Interviewer: What is the target?

Designer: A protein from Acidobacteriota that contains the DNA-binding domain of a methylated-DNA–protein-cysteine S-methyltransferase. The site is a helical stretch and its neighbouring loops, mixing charged and hydrophobic side chains.

Interviewer: The target sequence is: MKALRLPSEALAERIREAVRRVPAGFVATYGDIARAVHPRCSPRQVGWALRRAPDGLGLPWHRILAAGGRIALPGEAGLEQRMRLETEGVRFAGRRVRIEEHRYQEL

The starting binder is an antibody Fv: VH: QVQLVQSGAEVKKPGSSVKVSCKASGGKFRRYFISWVRQAPGQGLEWMGGIILLLKKENYAQKFQGRVTITADESTSTAYMELSSLRSEDTAVYYCARHQYSWDDTDETDIWGQGTMVTVSS VL: DIQMTQSPSTLSASVGDRVTITCRASQSVKYLLAWYQQKPGKAPKLLIYKADNLQSGVPSRFSGSGSGTEFTLTISSLQPDDFATYYCQQDPLFSATFGGGTKVEIK

Structure prediction before any mutation:
């Protein structure tokens, strides 16, 4: 049985801080955040930290996308993510964000 | 198919309030944007405000801030617009309209209610 | 609130004419602009959303263009059914200002 590699609470907070740096109108991938965190973490750990964030933090979780600008969240959560991004002026081509136009470069 | 059915015409005195209902049939009401738009006789369209149900977020045109309240009841699939402190210039047809965004982009359809005439006269 | 200035307010045209209507926003709305058609006694009908996307069931003679602060609706060859009033609207997901309207009349 393999142990699940969950982030420590300290790592989760570093992940959330990196996510907070992505401004409105911009996006990043889970991989972008994972590479910006020191020590480096995995995209899965980024996803876990975002899903487990305490309510009321105002975290811009909706600005974090799967590879190629895909919304990975299913159902109503994915619809909410799209709505939040569109109200911030983020452009889509079909189901994908036009990531070359919106990718945040300063992580 | 989705339909929006509004409450009937109303005649009101200045200083009173009116509450117009907009009942959705069909569709997934929780996923709706509901906008309220009015049109005075012979005039253009005027957006009053709206509610995004998934975000639980209301927004109002600055002109109506403080006089308009937009709410929704998910159990009855009904949105409401209440306009207070009515004046004669509030005489208009009031519309509700729904936007539903499909995350697969196959159907971004605008659906409008039939309109509700509100007449404000002394 | 963003102000939407629509021109012309009235336009006289003949069947077969190319008609162009302009909408100017007081500040950038990016591509979040819609066009509506309204006939007397009827609710508005959506023609174009997100600047240049044709709504399902709308004839291909209608097209939209523009971004930022300046937008156009074009009817490539005016038909009898097209005599109506046209409105632009800033359409972020939950707030929207309409232009003043353009009445297209028979010449």
């Amino acid at each position: 049985m393999k142990a699940l590699r969950l982030p420590s609470e300290a790592l989760a907070e570093r992940i959330r801080e990196a996510v907070r740096r992505v401004p409105a109108g911009f996006v990043a991938t889970y991989g972008d955040i994972a590479r910006a965190v020191h020590p480096r973490c995995s995209p899965r750990q980024v996803g876990w930290a975002l899903r487990r964030a305490p309510d009321g933090l105002g975290l811009p979780w909706h600005r974090i996308l799967a590879a190629g600008g895909r919304i990975a969240l299913p159902g109503e959560a994915g619809l909410e993510q799209r709505m939040r991004l569109e109200t911030e002026g983020v452009r889509f081509a079909g189901r994908r964000v036009r990531i070359e136009e919106h990718r945040y470069q300063e992580l | 198919q989705v339909q929006l059915v509004q409450s009937g015409a109303e005649v009101k005195k200045p200083g009173s309030s009116v509450k117009v209902s907009c009942k959705a049939s069909g569709g997934k009401f929780r996923r709706y944007f509901i906008s309220w738009v009015r049109q005075a006789p012979g005039q253009g369209l005027e957006w009053m405000g709206g509610i995004i149900l998934l975000l639980k977020k209301e927004n109002y045109a600055q002109k109506f801030q403080g006089r308009v309240t937009i709410t929704a009841d998910e159990s009855t699939s009904t949105a409401y617009m209440e306009l207070s402190s009515l004046r004669s210039e509030d005489t208009a047809v009031y519309y509700c309209a729904r936007h539903q965004y499909s995350w697969d982009d196959t159907d971004e359809t605008d659906i409008w209610g039939q309109g509700t005439m509100v007449t404000v006269s002394s | 609130d963003i102000q939407m200035t629509q021109s012309p307010s009235t336009l006289s045209a003949s069947v077969g004419d190319r008609v162009t209507i302009t909408c100017r926003a007081s500040q950038s709305v990016k591509y979040l602009l819609a066009w509506y058609q309204q006939k007397p006694g009827k609710a508005p009908k959506l023609l174009i959303y997100k600047a240049d996307n044709l709504q399902s069931g709308v004839p291909s003679r209608f097209s939209g263009s523009g971004s930022g602060t300046e937008f156009t609706l074009t009817i490539s060859s005016l038909q009898p059914d097209d005599f109506a009033t046209y409105y632009c609207q800033q359409d972020p997901l939950f707030s929207a200002t309409f232009g003043g309207g353009t009445k297209v009349e028979i010449k």

How should I read your answers?

Designer: Every structure and binding effect here comes from computation, not measurement. Numbering runs sequentially along each chain. Binder residues are called heavy or light, and all others belong to the target. Each design is compared with the reference, the best one so far.

Interviewer: Tell me plainly whether heavy Leu55→Tyr helps or harms binding.

Designer: It is predicted to harm it, so the starting design remains the reference. Heavy Leu55, in CDR-H2, rests against the target's Glu80 and Arg84. With tyrosine, the binder has no reliable modelled placement. The ring may be too bulky, but there are no new contacts to check that against.

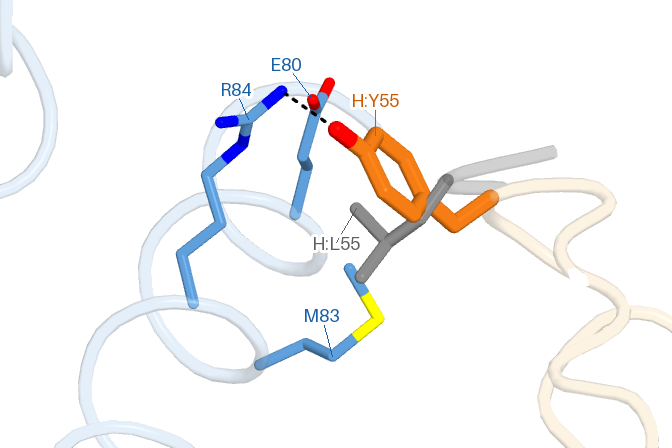
Heavy Leu55→Tyr near the target's Glu80, Met83 and Arg84, with the old side chain gray, the new one orange and target residues blue. Dashes in these pictures mark polar contacts in a single prediction; the discussion ignores those that don't recur across predictions.

Interviewer: After heavy Tyr101→Arg, how well does it bind?

Designer: Probably about as well as before, so the reference stands. In CDR-H3, tyrosine's packing against the target's Glu86 becomes a salt bridge, and heavy Trp103 gains contact with Arg82. The charge pair may only repay the cost of shedding water and losing the ring.

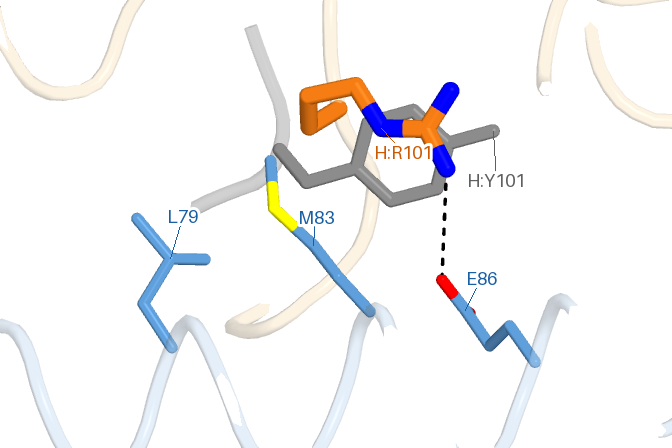
Heavy Tyr101→Arg with the target's Leu79, Met83 and Glu86.

Interviewer: Claim: light Pro92→Leu/Phe94→Leu makes a better binder than the reference. Agree or disagree?

Designer: Agree, it is predicted to bind better and becomes the reference. In CDR-L3, light Pro92 has no stable contact, whereas leucine grazes the target's Thr87, Glu88 and Gly89. Light Leu94 lies against Thr87 as phenylalanine does, and light Leu32 now meets Gly89. The light chain may sit more snugly, though neither mutation can be credited alone.

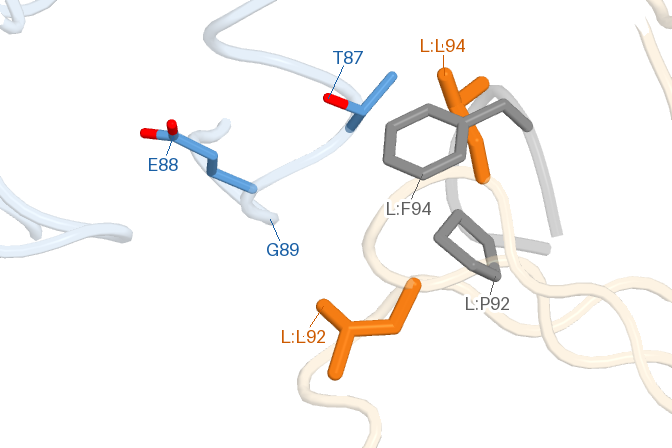
Light Pro92→Leu/Phe94→Leu with the target's Thr87, Glu88 and Gly89, the old binder overlaid on the new pose.

Interviewer: Does light Leu93→Asn help or harm?

Designer: It helps, by prediction, and joins the reference. The main-chain hydrogen bond to the target's Thr87 survives, while leucine's contact with Glu88 goes. Light Tyr31 gains packing with Gly89 and Val90, plus a hydrogen bond to Val90's backbone. Perhaps a polar residue suits this spot beside a glutamate and lets the neighbouring loop settle.

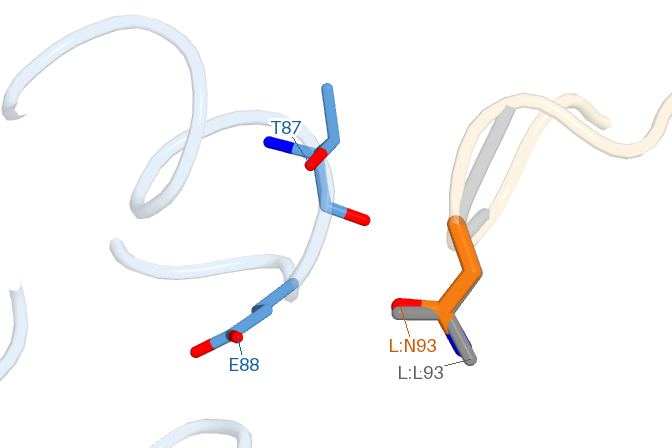
Light Leu93→Asn with the target's Thr87 and Glu88.

Interviewer: How does the binder fare after heavy Arg31→His?

Designer: Probably much the same, and arginine stays. This CDR-H1 residue trades its salt bridge with the target's Glu76 for a hydrogen bond and packing, while still touching Leu79. Those contacts seem to compensate for the charge pair.

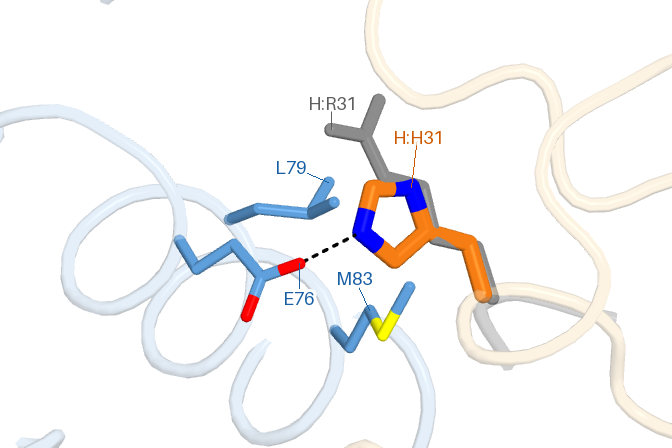
Heavy Arg31→His with the target's Glu76, Leu79 and Met83.

Interviewer: Claim: heavy Asp105→Gly improves on the reference. Do you agree?

Designer: I disagree; predicted binding is about equal, so we keep aspartate. It forms a salt bridge from CDR-H3 to the target's Arg95, while glycine makes no lasting contact. That bridge apparently adds little, perhaps because water competes for both charges.

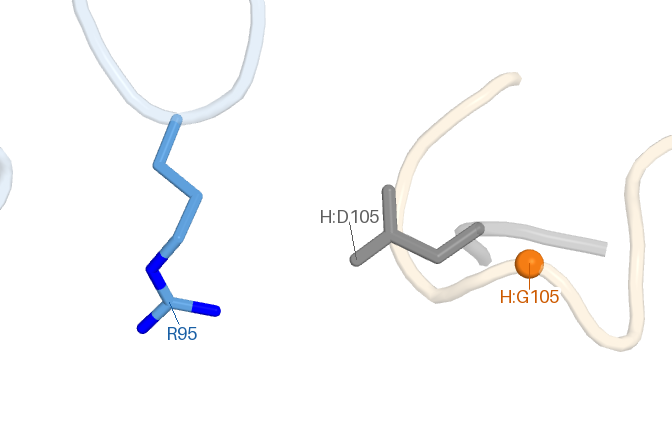
Heavy Asp105→Gly with the target's Arg95.

Interviewer: Tell me plainly what heavy Leu55→Pro/Trp103→Tyr does to binding.

Designer: It harms predicted binding badly, and both are dropped. Heavy Leu55 spans the target's Glu80, Met83 and Arg84, with a backbone hydrogen bond to Arg84; proline keeps only Glu80. Heavy Trp103 covers Leu79, Arg82, Met83 and Glu86; tyrosine keeps only Arg82.

Heavy Asp104 gains a salt bridge to Arg95, but heavy Arg31 loses Glu76, heavy Leu54 loses Met83 and light Lys30 loses Gly89. Uncovering the hydrophobic patch around Met83 is a likely cause, though I cannot divide the blame.

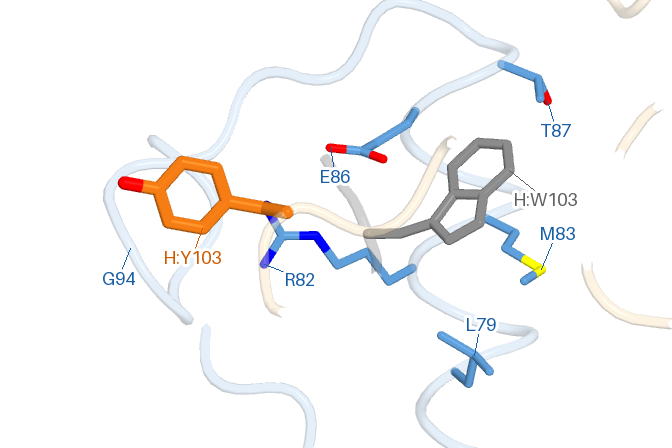
Heavy Trp103→Tyr with the target's Leu79, Arg82, Met83, Glu86, Thr87 and Gly94.

Interviewer: How well does it bind with heavy Arg31→Asn/Trp103→Val?

Designer: Probably less well, so the reference holds. Heavy Asn31 keeps the target's Leu79 but loses the Glu76 salt bridge. Heavy Val103 touches Leu79 and Arg95 and makes a backbone hydrogen bond to Arg82, but leaves Met83 and Glu86. Heavy Asp104 pairs with Arg95, while heavy Glu108 comes close to the like-charged Glu86. Lost coverage and repulsion could both contribute, and neither mutation is isolated.

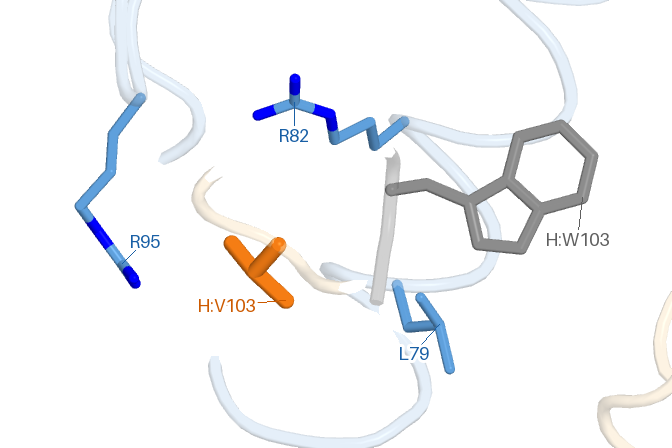
Heavy Trp103→Val with the target's Leu79, Arg82 and Arg95, the old binder overlaid on the new pose.

Interviewer: Claim: light Tyr31→His binds better than the reference. Agree or disagree?

Designer: Agree, the prediction is better, and this is the new reference. In CDR-L1, histidine keeps tyrosine's contacts with the target's Gly89 and Arg91 but gives up both the packing and the hydrogen bond at Val90. The contacts don't explain the gain.

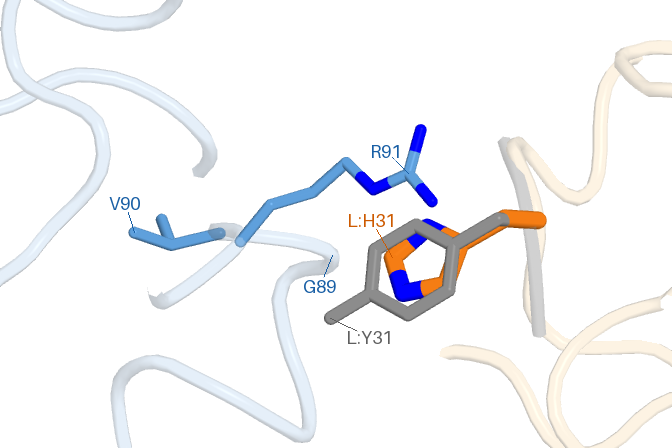
Light Tyr31→His with the target's Gly89, Val90 and Arg91.

Interviewer: Is heavy Leu55→Glu a help or a harm?

Designer: A large predicted harm, so leucine stays. Glutamate still touches the target's Arg84 but loses Glu80, Met83 and the backbone hydrogen bond. Heavy Leu54 also shifts its contact from Met83 to Glu80. An acid probably sits poorly beside Glu80 and a hydrophobic methionine, even with an arginine nearby.

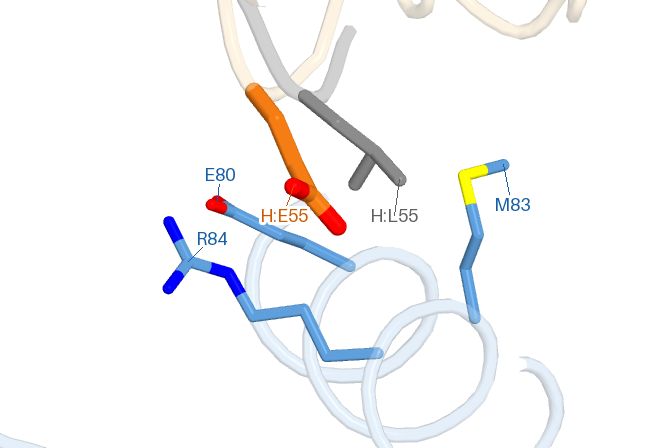
Heavy Leu55→Glu with the target's Glu80, Met83 and Arg84.

Interviewer: After heavy Ile52→Val, how is the binding?

Designer: Probably about as before, and the reference is unchanged. Isoleucine in CDR-H2 presses against the target's Met83, which the shorter valine only brushes. Heavy Asp105 gains a salt bridge to Arg95. A small trim seems tolerable here.

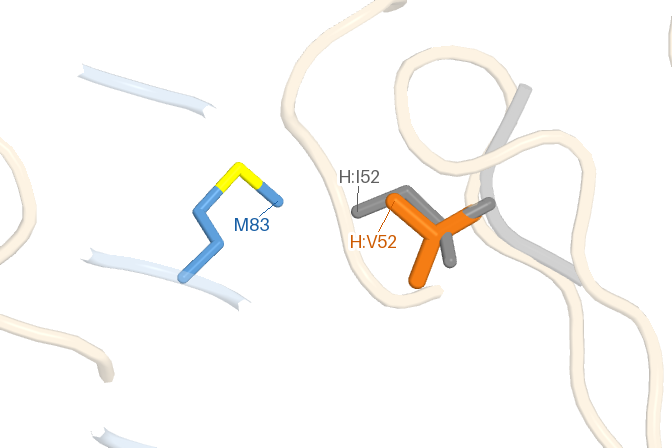
Heavy Ile52→Val with the target's Met83.

Interviewer: Claim: heavy Tyr101→Leu/Thr106→Asp beats the reference. Your view?

Designer: I disagree; it is predicted to be about equal and is not kept. Neither original residue holds a steady contact in this reference. Heavy Leu101 skims the target's Glu86 and Thr87, and heavy Asp106 stays uninvolved. Heavy Ile52 loses Met83 and heavy Lys57 nears the like-charged Arg84, with little net effect. Both mutated positions look peripheral.

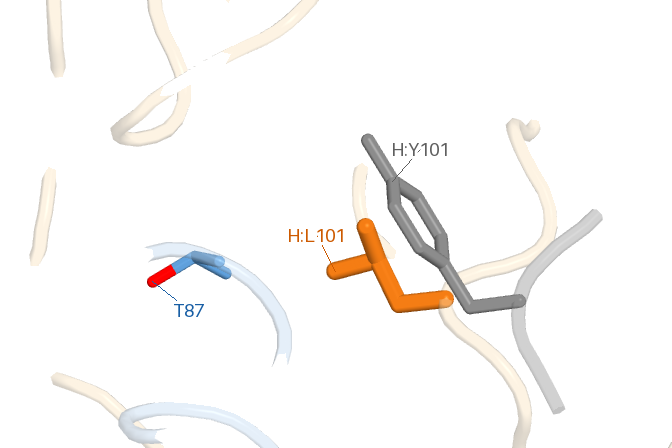
Heavy Tyr101→Leu with the target's Thr87.

Interviewer: Plainly, does heavy Arg30→Glu with light Asn93→Leu help or harm?

Designer: It is predicted to harm severely, and we keep neither. In the reference, heavy Arg30 forms a salt bridge with the target's Glu76, and light Asn93 bonds main chain to main chain with Thr87. The mutant has no dependable pose. I suspect the charge reversal facing Glu76, since earlier designs dock with light Leu93, but the pair does not prove it.

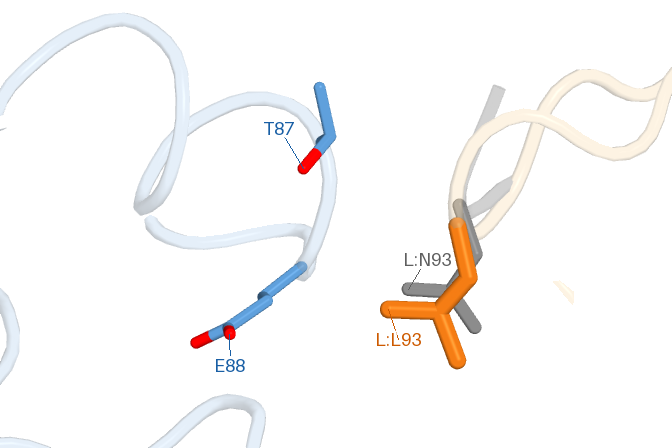
Light Asn93→Leu with the target's Thr87 and Glu88.

Interviewer: How well does it bind after heavy Leu54→Arg with light Lys30→Asn?

Designer: Probably less well, so the reference stays. Heavy Leu54 lies against the target's Glu76, Leu79 and Met83. Arginine forms salt bridges with Glu76 and Glu80, bonds to Glu76's backbone and keeps Met83, but leaves Leu79. Meanwhile heavy Arg30 loses its Glu76 bridge and heavy Leu55 its bond to Arg84.

Light Lys30 bonds to Glu88's backbone and contacts Gly89, whereas asparagine hardly reaches either. The new bridges may simply displace existing interactions, though either mutation could be responsible.

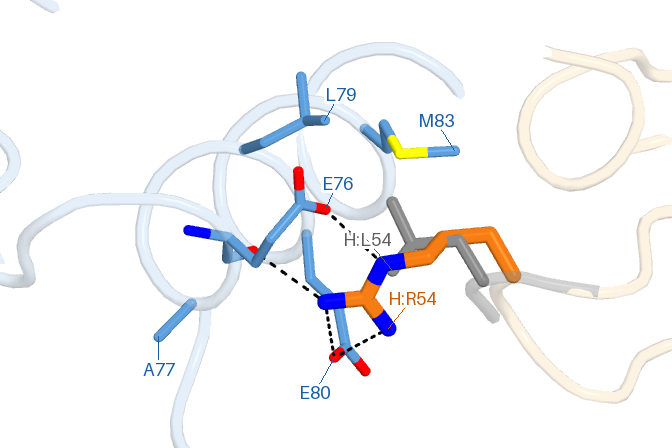
Heavy Leu54→Arg with the target's Glu76, Ala77, Leu79, Glu80 and Met83.

Interviewer: Claim: light Leu94→Asn is the better binder. Agree or disagree?

Designer: Disagree; it is predicted to bind worse, and leucine remains. Both side chains touch the target's Thr87, but with asparagine, heavy Leu55 loses its backbone hydrogen bond to Arg84. A nonpolar side chain may suit threonine's methyl group better and steady the wider interface.

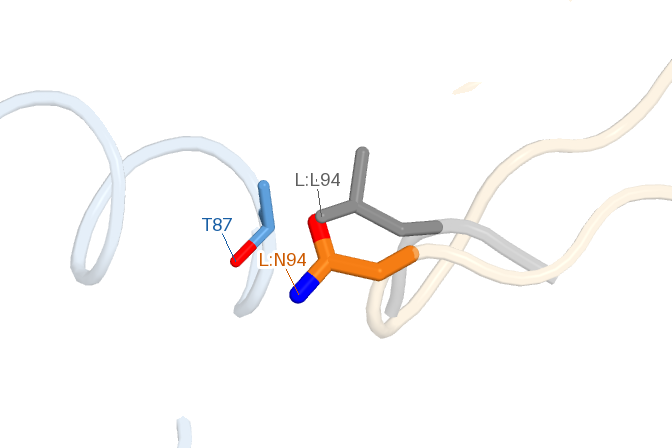
Light Leu94→Asn with the target's Thr87.

Interviewer: Which design is best overall?

Designer: The one carrying light Tyr31→His/Pro92→Leu/Leu93→Asn/Phe94→Leu, with the heavy chain unchanged. It is predicted to bind far better than the start, and its modelled interface is moderately confident.

Its sequence is: VH: QVQLVQSGAEVKKPGSSVKVSCKASGGKFRRYFISWVRQAPGQGLEWMGGIILLLKKENYAQKFQGRVTITADESTSTAYMELSSLRSEDTAVYYCARHQYSWDDTDETDIWGQGTMVTVSS VL: DIQMTQSPSTLSASVGDRVTITCRASQSVKHLLAWYQQKPGKAPKLLIYKADNLQSGVPSRFSGSGSGTEFTLTISSLQPDDFATYYCQQDLNLSATFGGGTKVEIK

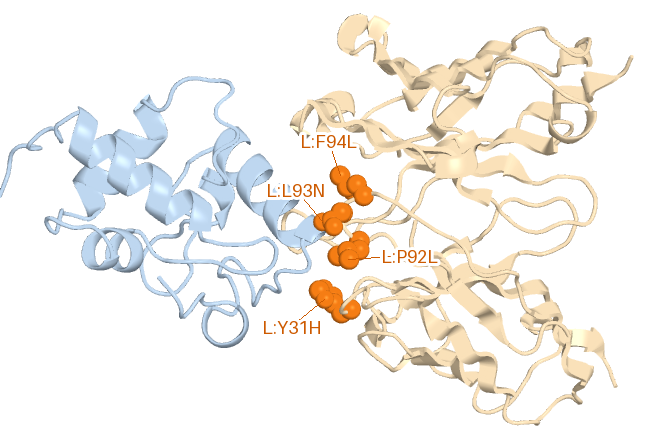
The final complex, with the target pale blue, the binder pale orange and side chains that differ from the start as orange spheres.

Interviewer: What does this target want from a binder?

Designer: The predictions favor hydrophobic cover around the target's Leu79 and Met83, from heavy Leu54, Leu55 and Trp103. The clearest case is heavy Leu55, where tyrosine and glutamate each do worse alone. They also appear to favor a positive heavy Arg30 facing Glu76, while heavy position 31 accepts arginine or histidine.

Along the target's Thr87 to Arg91, they favor a compact histidine at light 31, a polar asparagine at light 93 with its backbone bonded to Thr87, and leucines at light 92 and 94.

Avoid acids facing the target's Glu76 or Glu80, a smaller residue in place of heavy Trp103, and a polar one at light 94. Expect little from salt bridges at heavy 101 or 105, since gaining or losing one there leaves predicted binding about the same.